# Designing a minibinder for a C4-type zinc ribbon domain-containing protein

How can a small protein grip a helical surface where oily side chains lie among charged ones? Covering the oily groups keeps water off them, but any charge covered along the way needs a partner. That is the problem posed by this site on a bacterial C4-type zinc ribbon domain-containing protein. All structures and outcomes here are computed predictions, and none comes from an experiment.

Target sequence: MGEVKRLEMTMRVLIQLQNCDSQIRDFQSKKATAPVKIQRLEEGLKLAEKQLEEELDQLELLKKERRQAEQDIEDLENQINKSNIKLANIKSNKEYKAALKEIGDLNTGKGNLEDKVLGIMEEIETLEERCAVSKARKKDLEEKFEKDRDEVLKTLEAIDKDLKSLEKKRERFCQIIDEDLLRRYDSLKEHRGGLAINPVIQGVCQGCHMGIPPQKFNELVRGEELMSCPHCMRIIYWSEDKRFQDVGV

Starting binder, 89 residues: GGSFEAFSIFLKDEDGEEHEFLVAVKKRGGKEPSNVLLIDKNTNEFYGVKADKDLLKLLDEYQNADEDEKEEIADEIMELAEELSEKDD

Co-folded model of the target and the binder:
């Protein structure tokens, strides 16, 4: 009488313990993916930061080139002015023509530098527009990163809470189960893909999918003792045994 | 390892429907606390508690009680078990 109830309790606890362990494994697997998700988010943001930094650095180089060319133009203007003053005092036709050529060459050089400055100013304007777009994109990615990271952290907190509850539940089952039986359950779980106990449906073990010999199946239907599958050694019960039908839902 | 004692108690829920609870009591050799596990066979809800001297007395009284007394004792068992534990579905 007490032995029949002890068997029923043992089987119910083992089935629920296995469901508990399956849920623990599933949550642990989900938790293990969080570092990768966060890393992918960080990599995307870092690339946007690097692109903006490169564009800003290039912009500063162009501004420096413009300032240098503007200084060179001022220097040429001073040289042209100085040469024009000298031209007014030249008495020789030969020296006069040479000075005119020199001033002409200086004006050509100044015009070339003026064209260069205009080109640099166009490049600066284009790059400033690109920097504004890249800065807006970086800001959008920062906002998305913070939102997505907070969602991952919130999910991790929920998983940790569920895991703590399941581990407490597991401990209570383990405290009742015989220590030798618990070791057998743990060994089967570890070596049989996480499935230490399963039903027999229509004479077939649902763990290994082998048929149960008719004499063993008749013993299983009587349900008077703890039984194992002769092929895979998993703990088995008859799927139509009313004592166990609702336990694994 | 040690074995546990197992038996049933019967309790009515809020709707008056009778539930069979499967009870396991595991006593440590010579020292308290022992462990008690109750499983509602209808819902598979369970309560895991450290065995309290009052709880063990109520369980013993239940097994020796008349049918009328069992219902009242069962209510006392459930109230005490809930105070000592959390529901662990």
């Amino acid at each position: 009488m007490g032995e029949v109830k002890r068997l029923e309790m043992t089987m119910r606890v083992l089935i629920q313990l296995q469901n508990c362990d399956s849920q623990i494994r599933d949550f642990q697997s989900k938790k293990a993916t969080a570092p990768v998700k966060i890393q992918r988010l960080e990599e995307g943001l870092k690339l946007a930061e690097k692109q903006l930094e490169e564009e800003l650095d290039q912009l500063e180089l162009l501004k420096k080139e413009r300032r240098q060319a503007e200084q060179d133009i001022e220097d040429l203007e001073n040289q042209i002015n100085k040469s024009n003053i000298k031209l007014a005092n030249i008495k020789s036709n030969k020296e006069y023509k040479a000075a005119l050529k020199e001033i002409g060459d200086l004006n050509t050089g100044k015009g070339n530098l003026e064209d260069k400055v205009l080109g640099i100013m166009e490049e600066i304007e284009t790059l400033e527009e690109r920097c504004a777009v890249s800065k807006a994109r970086k800001k959008d990615l920062e906002e998305k990163f913070e939102k997505d990271r907070d969602e991952v952290l919130k999910t991790l907190e929920a998983i940790d809470k569920d895991l703590k509850s399941l581990e407490k539940k597991r401990e209570r089952f383990c405290q009742i189960i015989d220590e030798d039986l618990l070791r057998r359950y743990d060994s089967l779980k570890e070596h049989r893909g996480g499935l230490a106990i399963n039903p027999v449906i229509q004479g077939v073990c649902q763990g290994c999918h082998m048929g149960i010999p008719p004499q063993k199946f008749n013993e299983l239907v009587r349900g008077e003792e703890l039984m194992s599958c002769p092929h895979c050694m998993r703990i088995i019960y008859w799927s139509e045994d009313k004592r166990f039908q609702d336990v694994g839902v | 390892g040690g074995s546990f004692e197992a038996f049933s108690i019967f309790l009515k829920d809020e709707d008056g429907e009778e539930h069979e609870f499967l009870v396991a009591v595991k006593k440590r050799g010579g020292k308290e606390p022992s462990n008690v596990l109750l499983i509602d066979k209808n819902t598979n809800e369970f309560y895991g508690v450290k065995a309290d001297k009052d709880l063990l007395k109520l369980l013993d009284e239940y097994q020796n009680a008349d049918e009328d007394e069992k219902e009242e004792i069962a209510d006392e068992i459930m109230e005490l078990a809930e105070e000592l534990s959390e529901k662990d579905d």

The binder lays a four-stranded sheet against target helices that carry Lys5 to Gln16 and Lys168 to Ile176. Each candidate is made from, and compared with, the best design so far, called the parent. All edits are in the binder.

1. What does S8Q/N35H do in strands 1 and 3? The candidate is predicted to bind worse than the parent. Binder Gln8 keeps serine's hydrogen bond to target Lys5, while His35 still lies against target Gln175 and adds a hydrogen bond to it. These contacts do not explain the decline.

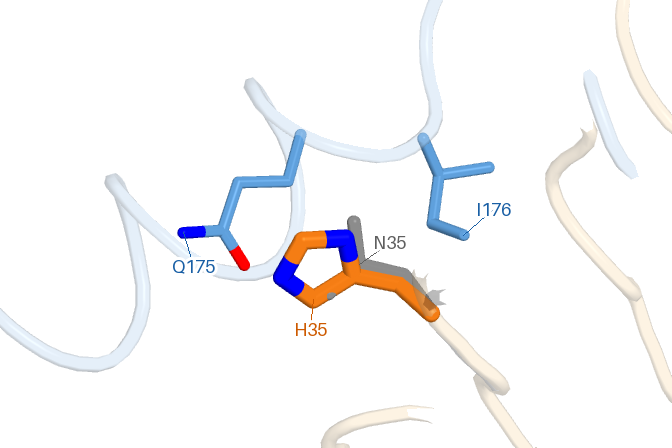
N35H beside target Gln175 and Ile176, with the old side chain gray, the new one orange and target residues blue. The close-ups each come from a single predicted structure, whose polar contacts are dashed; the description keeps to bonds found in a majority of the models.

2. How does E86Q, which removes a charge from helix 2, compare? It scores level with the parent and is not kept. Neither glutamate nor glutamine holds a lasting contact with the target, so this charge seems to matter little.

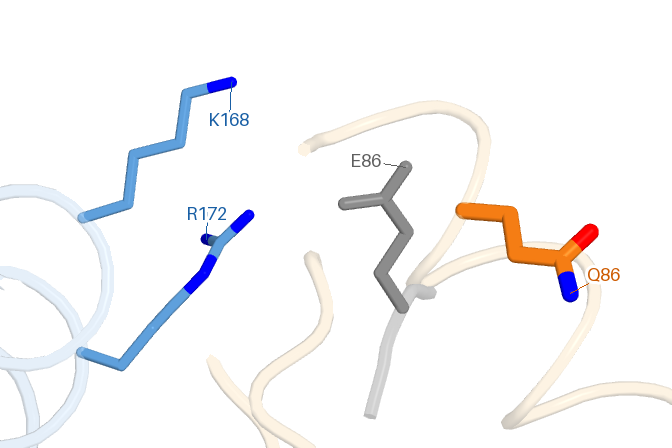
E86Q with target Lys168 and Arg172.

3. What follows from F4I/K41Q, both in loops? The pair scores far below the parent, and no reliable complex emerges. In the parent, binder Phe4 rests on target Arg6, Met9 and Ile176, while Lys41 forms a salt bridge with target Glu8. Isoleucine may cover that patch less well than a flat ring, but the edits are not tested separately.

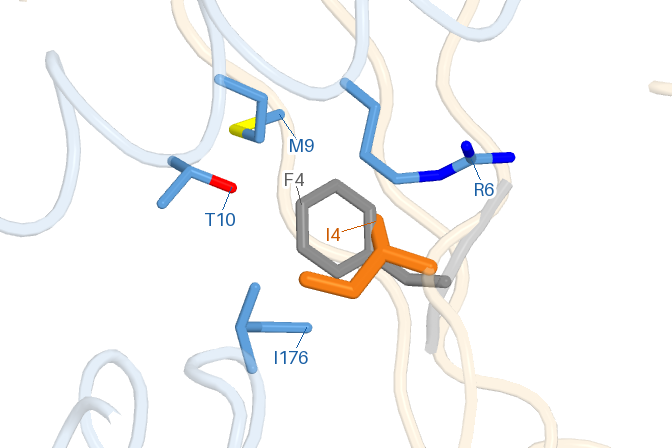
F4I with target Arg6, Met9, Thr10 and Ile176.

4. What about A6V in strand 1? It is predicted to bind worse. Valine keeps alanine's contacts with target Lys5 and Arg6 and also reaches Met9, while binder Leu22 loses touch with target Lys5. The branched side chain may crowd a spot where the sheet already sits close to the helix.

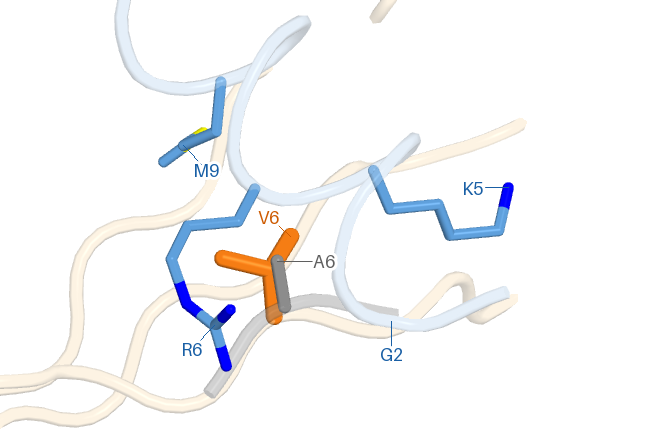
A6V with target Gly2, Lys5, Arg6 and Met9.

5. How does the charge reversal K41E fare? Predicted binding is essentially unchanged, and the parent stays. Lysine pairs with target Glu8 but sits near the positive Lys5; glutamate pairs with target Arg12 but sits near the negative Glu8. Each charge finds both attraction and repulsion, which may explain the tie.

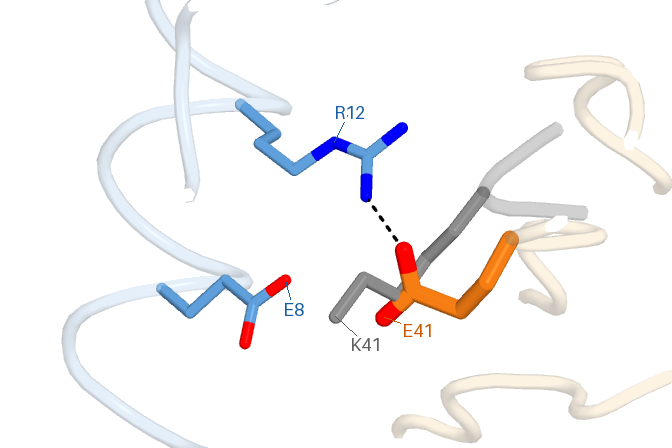
K41E with target Glu8 and Arg12.

6. What does E86M/D89A do at the binder's C-terminal end? It scores about the same and is set aside. Binder Met86, like the glutamate, has no stable target partner. Ala89 gains a backbone hydrogen bond to target Lys168 that aspartate lacked, with no evident benefit.

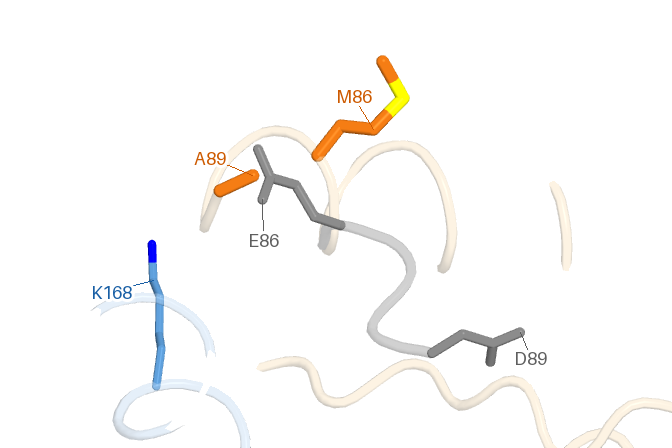
D89A and E86M with target Lys168, the old binder laid onto the new pose.

7. Where does G2S/L37E, in the opening loop and strand 3, stand? It scores below the parent. Binder Gly2 only grazes target Asp178, and serine makes no lasting contact. Binder Leu37 lies against target Met9, Phe173 and Ile176, of which glutamate keeps only Ile176. An unpaired charge beside these oily groups is a plausible cost, since it must give up water.

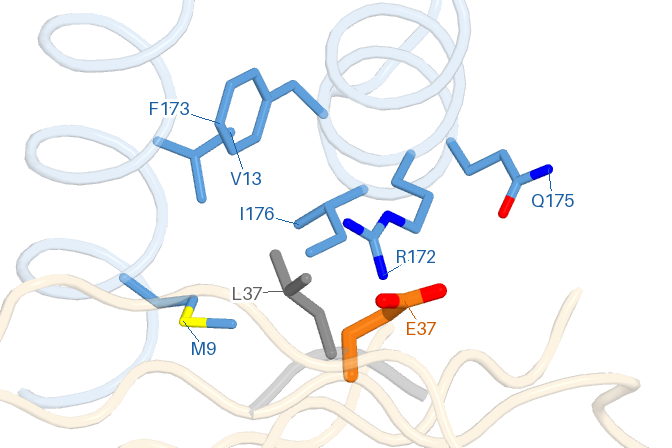
L37E with target Met9, Phe173, Ile176 and their neighbors.

8. And if that strand 3 edit comes as F4W/L37E? Predicted binding is far worse than the parent's. Binder Trp4 retains phenylalanine's contacts and adds a hydrogen bond to the backbone of target Ile176, while Glu37 again loses target Met9 and Phe173. The steeper fall than in candidate 7 hints that the larger ring is a burden, though the contacts do not show why.

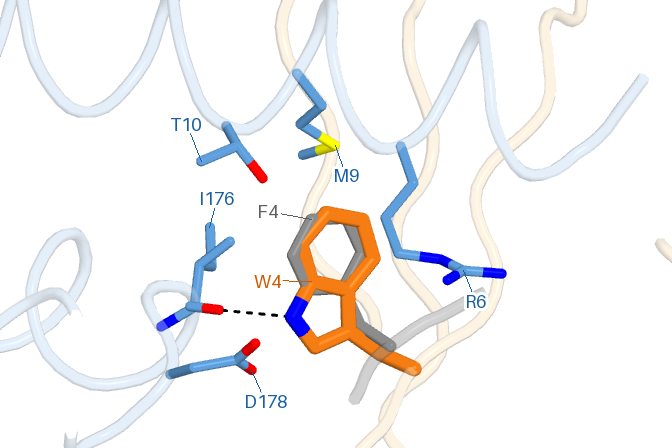
F4W with target Arg6, Met9, Thr10, Ile176 and Asp178.

9. What comes of L37F/N44L in strands 3 and 4? This candidate is predicted to bind worse. Binder Phe37 touches target Gln175 and Ile176 but leaves Met9 and Phe173, perhaps because the ring does not fit leucine's place. Binder Leu44 still meets target Val247 but cannot make asparagine's hydrogen bonds to target Arg12 and the Asp246 backbone. Either edit could be responsible.

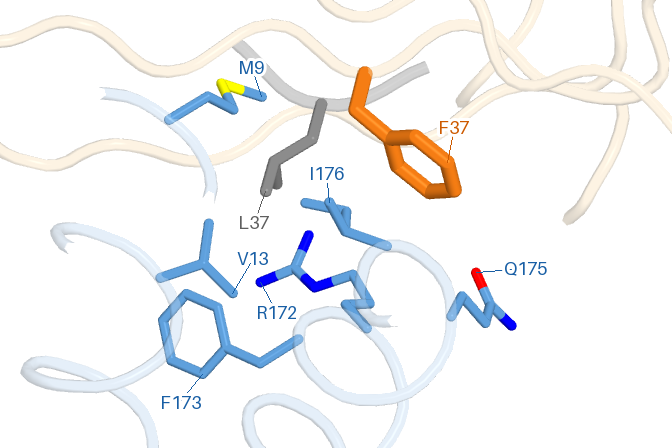
L37F with target Met9, Phe173, Gln175, Ile176 and their neighbors.

10. How does N44V/E86R, in strand 4 and helix 2, turn out? It scores below the parent. Binder Val44 sits against target Gln16 and Val247, again without asparagine's hydrogen bonds. Arg86 stays clear of the target, like the other residues tried there, so the lost polar bonds are the likelier cause.

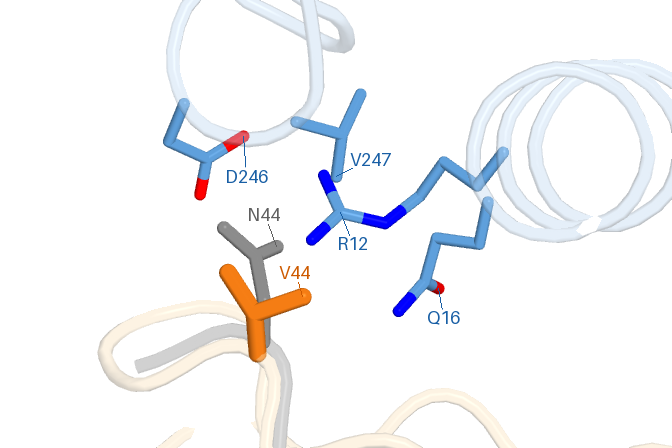
N44V with target Arg12, Gln16, Asp246 and Val247.

11. What happens when L22A/A24V redistributes bulk along strand 2? The candidate falls far below the parent, with no dependable binding arrangement. In the parent, binder Leu22 covers target Lys5, Glu8 and Met9, and Ala24 fits against target Met9 and Ile176. The edits may leave a hollow at the first position, crowd the second, or both.

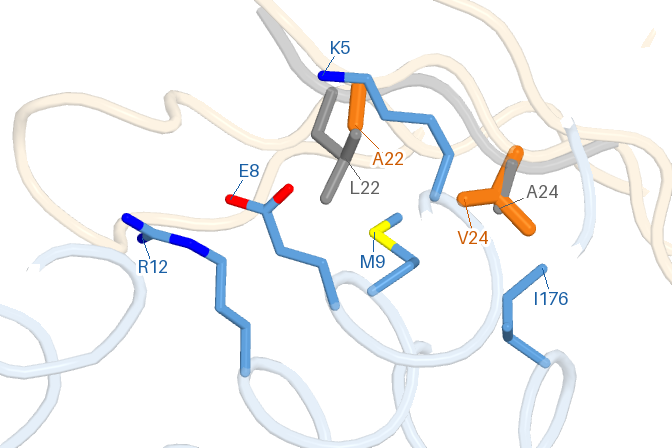
L22A and A24V with target Lys5, Glu8, Met9, Arg12 and Ile176, the variant laid onto the earlier design's pose.

12. What is the effect of K26R/K41D, in strand 2 and a loop? It is predicted to bind far worse, and its placement is uncertain. The parent's Lys26 lies along target Ile176 and hydrogen-bonds to the Ile177 backbone, an arrangement that arginine's broad tip may not suit. Binder position 41 tolerated glutamate, but the shorter aspartate might miss target Arg12 while still repelling Glu8. Neither explanation is tested alone.

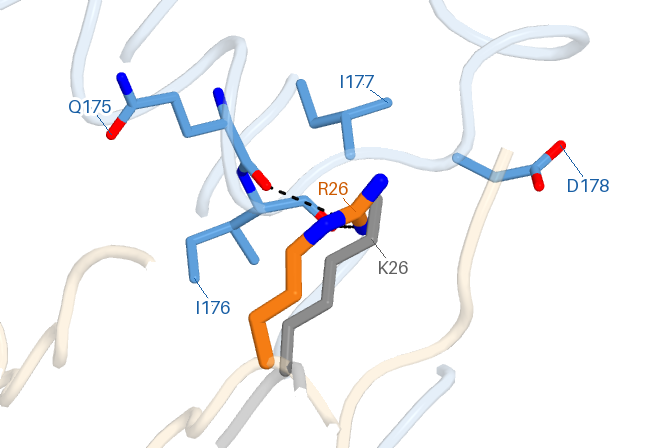
K26R with target Gln175, Ile176, Ile177 and Asp178.

13. What about A24G/S85Q, in strand 2 and helix 2? The pair is predicted to bind better and becomes the parent. Glycine only brushes target Met9 and Ile176, where alanine sat firmly, and glutamine reaches target Arg172, which serine did not. Binder Phe46 and Asp89 also engage that arginine, and Asn35 gains a hydrogen bond to target Gln175. Less bulk may let the sheet settle, or the longer side chain may help directly; the credit cannot be divided.

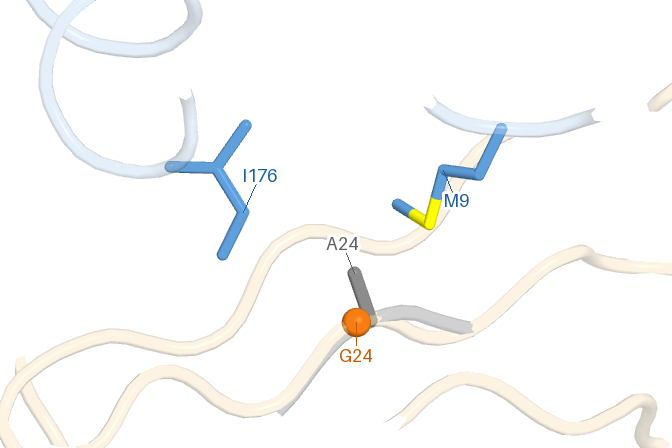
A24G with target Met9 and Ile176.

14. How does L22K in strand 2 fare? It scores far below the new parent and yields no trustworthy complex. Leucine lies against target Glu8 and Met9. Although lysine could in principle pair with that glutamate, this result and candidate 11 suggest that the spot needs a sizeable nonpolar side chain.

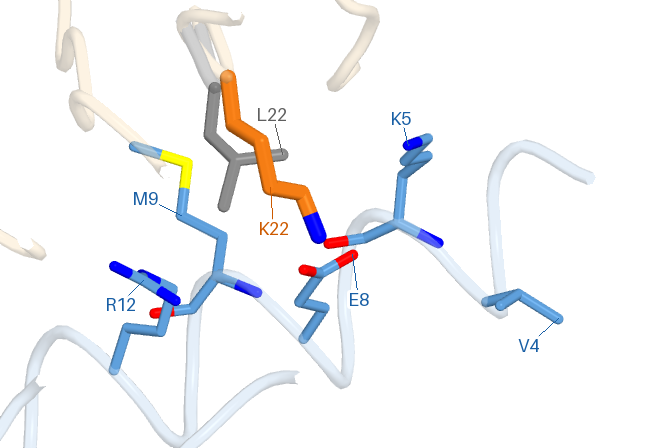
L22K with target Val4, Lys5, Glu8, Met9 and Arg12, the variant laid onto the earlier design's pose.

15. What does shortening two side chains with L37S/Q85N do? Predicted binding holds about steady, and the parent is retained. Binder Ser37 keeps target Ile176 but gives up Met9 and Phe173, and Asn85 only skims target Arg172. Glutamate and phenylalanine at position 37 lost those same partners, so their charge or bulk may matter more than the missing contacts, although their parent and accompanying edits differed.

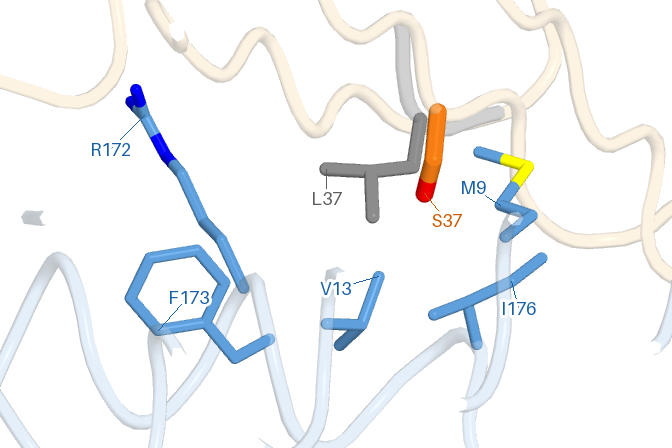
L37S with target Met9, Val13, Arg172, Phe173 and Ile176.

16. What results from G1P/G48E, at the N-terminus and in strand 4? The candidate is predicted to bind far worse. Binder Pro1 loses glycine's backbone hydrogen bond to target Glu179. Glu48 trades glycine's backbone hydrogen bond to target Arg172 for packing and a salt bridge. Binder Gln85 loses that arginine and Lys26 loses its bond to target Ile177, so the added bulk may shift the interface, though proline could contribute.

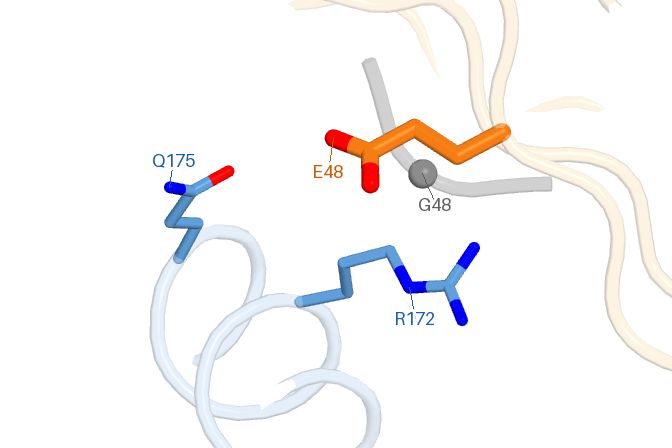
G48E with target Arg172 and Gln175.

17. How does I39L, a change of isomer in strand 3, compare? It scores above the parent and is carried forward. Isoleucine touches target Met9, whereas leucine lies against target Arg12. Binder Asn35 also moves its hydrogen bond from the side chain of target Gln175 to the backbone. Leucine branches farther from the main chain, which may suit the hydrocarbon stretch of the arginine.

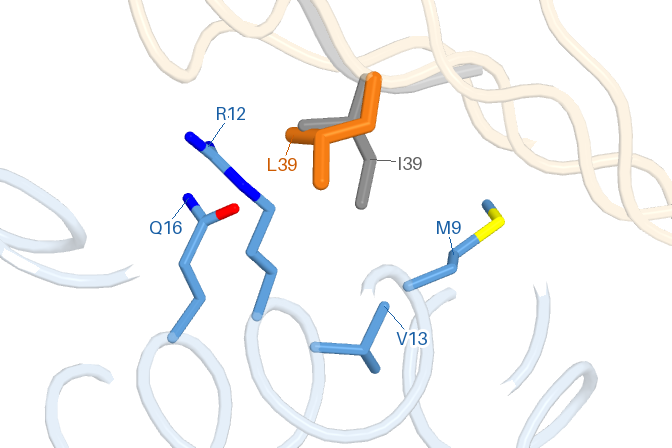
I39L with target Met9, Arg12, Val13 and Gln16.

18. What does G2S/I9M do in the opening loop and strand 1? It scores on a par with the parent and is not adopted. Binder Ser2 brushes target Arg6 as well as the Asp178 that glycine grazed, and neither residue at binder position 9 holds a target contact. The near-neutral result supports L37E as the main liability in candidate 7.

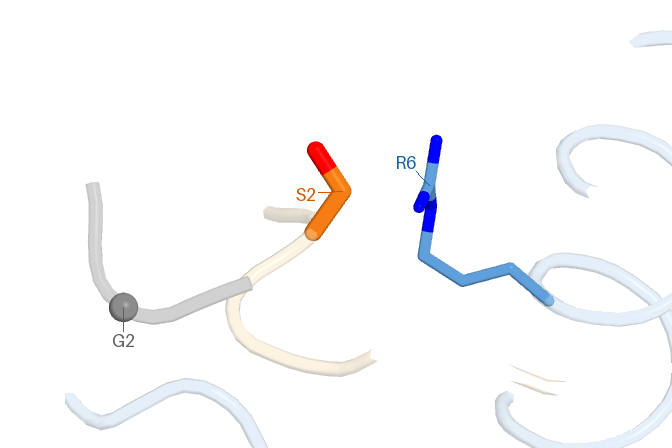
G2S with target Arg6, the old binder laid onto the new pose.

The best design is candidate 17, which carries A24G/I39L/S85Q. It is predicted to bind better than the starting binder, with a confidently modelled interface.

Final sequence: GGSFEAFSIFLKDEDGEEHEFLVGVKKRGGKEPSNVLLLDKNTNEFYGVKADKDLLKLLDEYQNADEDEKEEIADEIMELAEELQEKDD

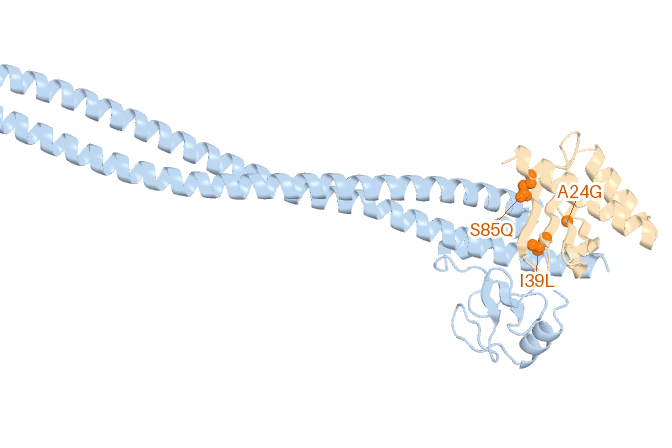
The final complex, with the target pale blue, the binder pale orange and side chains that differ from the start as orange spheres.

What does this target want? The predictions favor nonpolar cover over target Met9, Phe173 and Ile176, supplied by binder Phe4, Leu22, Leu37 and Phe46, with Leu39 against target Arg12. Leu22 appears especially important, while position 37 can tolerate serine. Small residues seem to suit the close approaches: alanine at binder position 6 and glycine at 24 and 48, although the evidence for the glycines comes from paired edits.

Around that center, the predictions favor keeping polar partners. Binder Ser8 and Glu20 meet target Lys5, Lys26 and Asn35 bond to the target backbone at Ile177 and Gln175, and Asn44 bonds to target Arg12 and Asp246. Binder Gln85, Asp88 and Asp89 gather around target Arg172. Binder position 41 accepts lysine or glutamate, and position 86 appears largely indifferent.

The predictions argue against lysine at binder position 22 and added bulk at 6. Less certainly, they argue against glutamate or a ring at 37, nonpolar residues at 44, glutamate at 48, and replacing Phe4 or Lys26. An extra hydrogen bond or salt bridge is not enough by itself to improve predicted binding.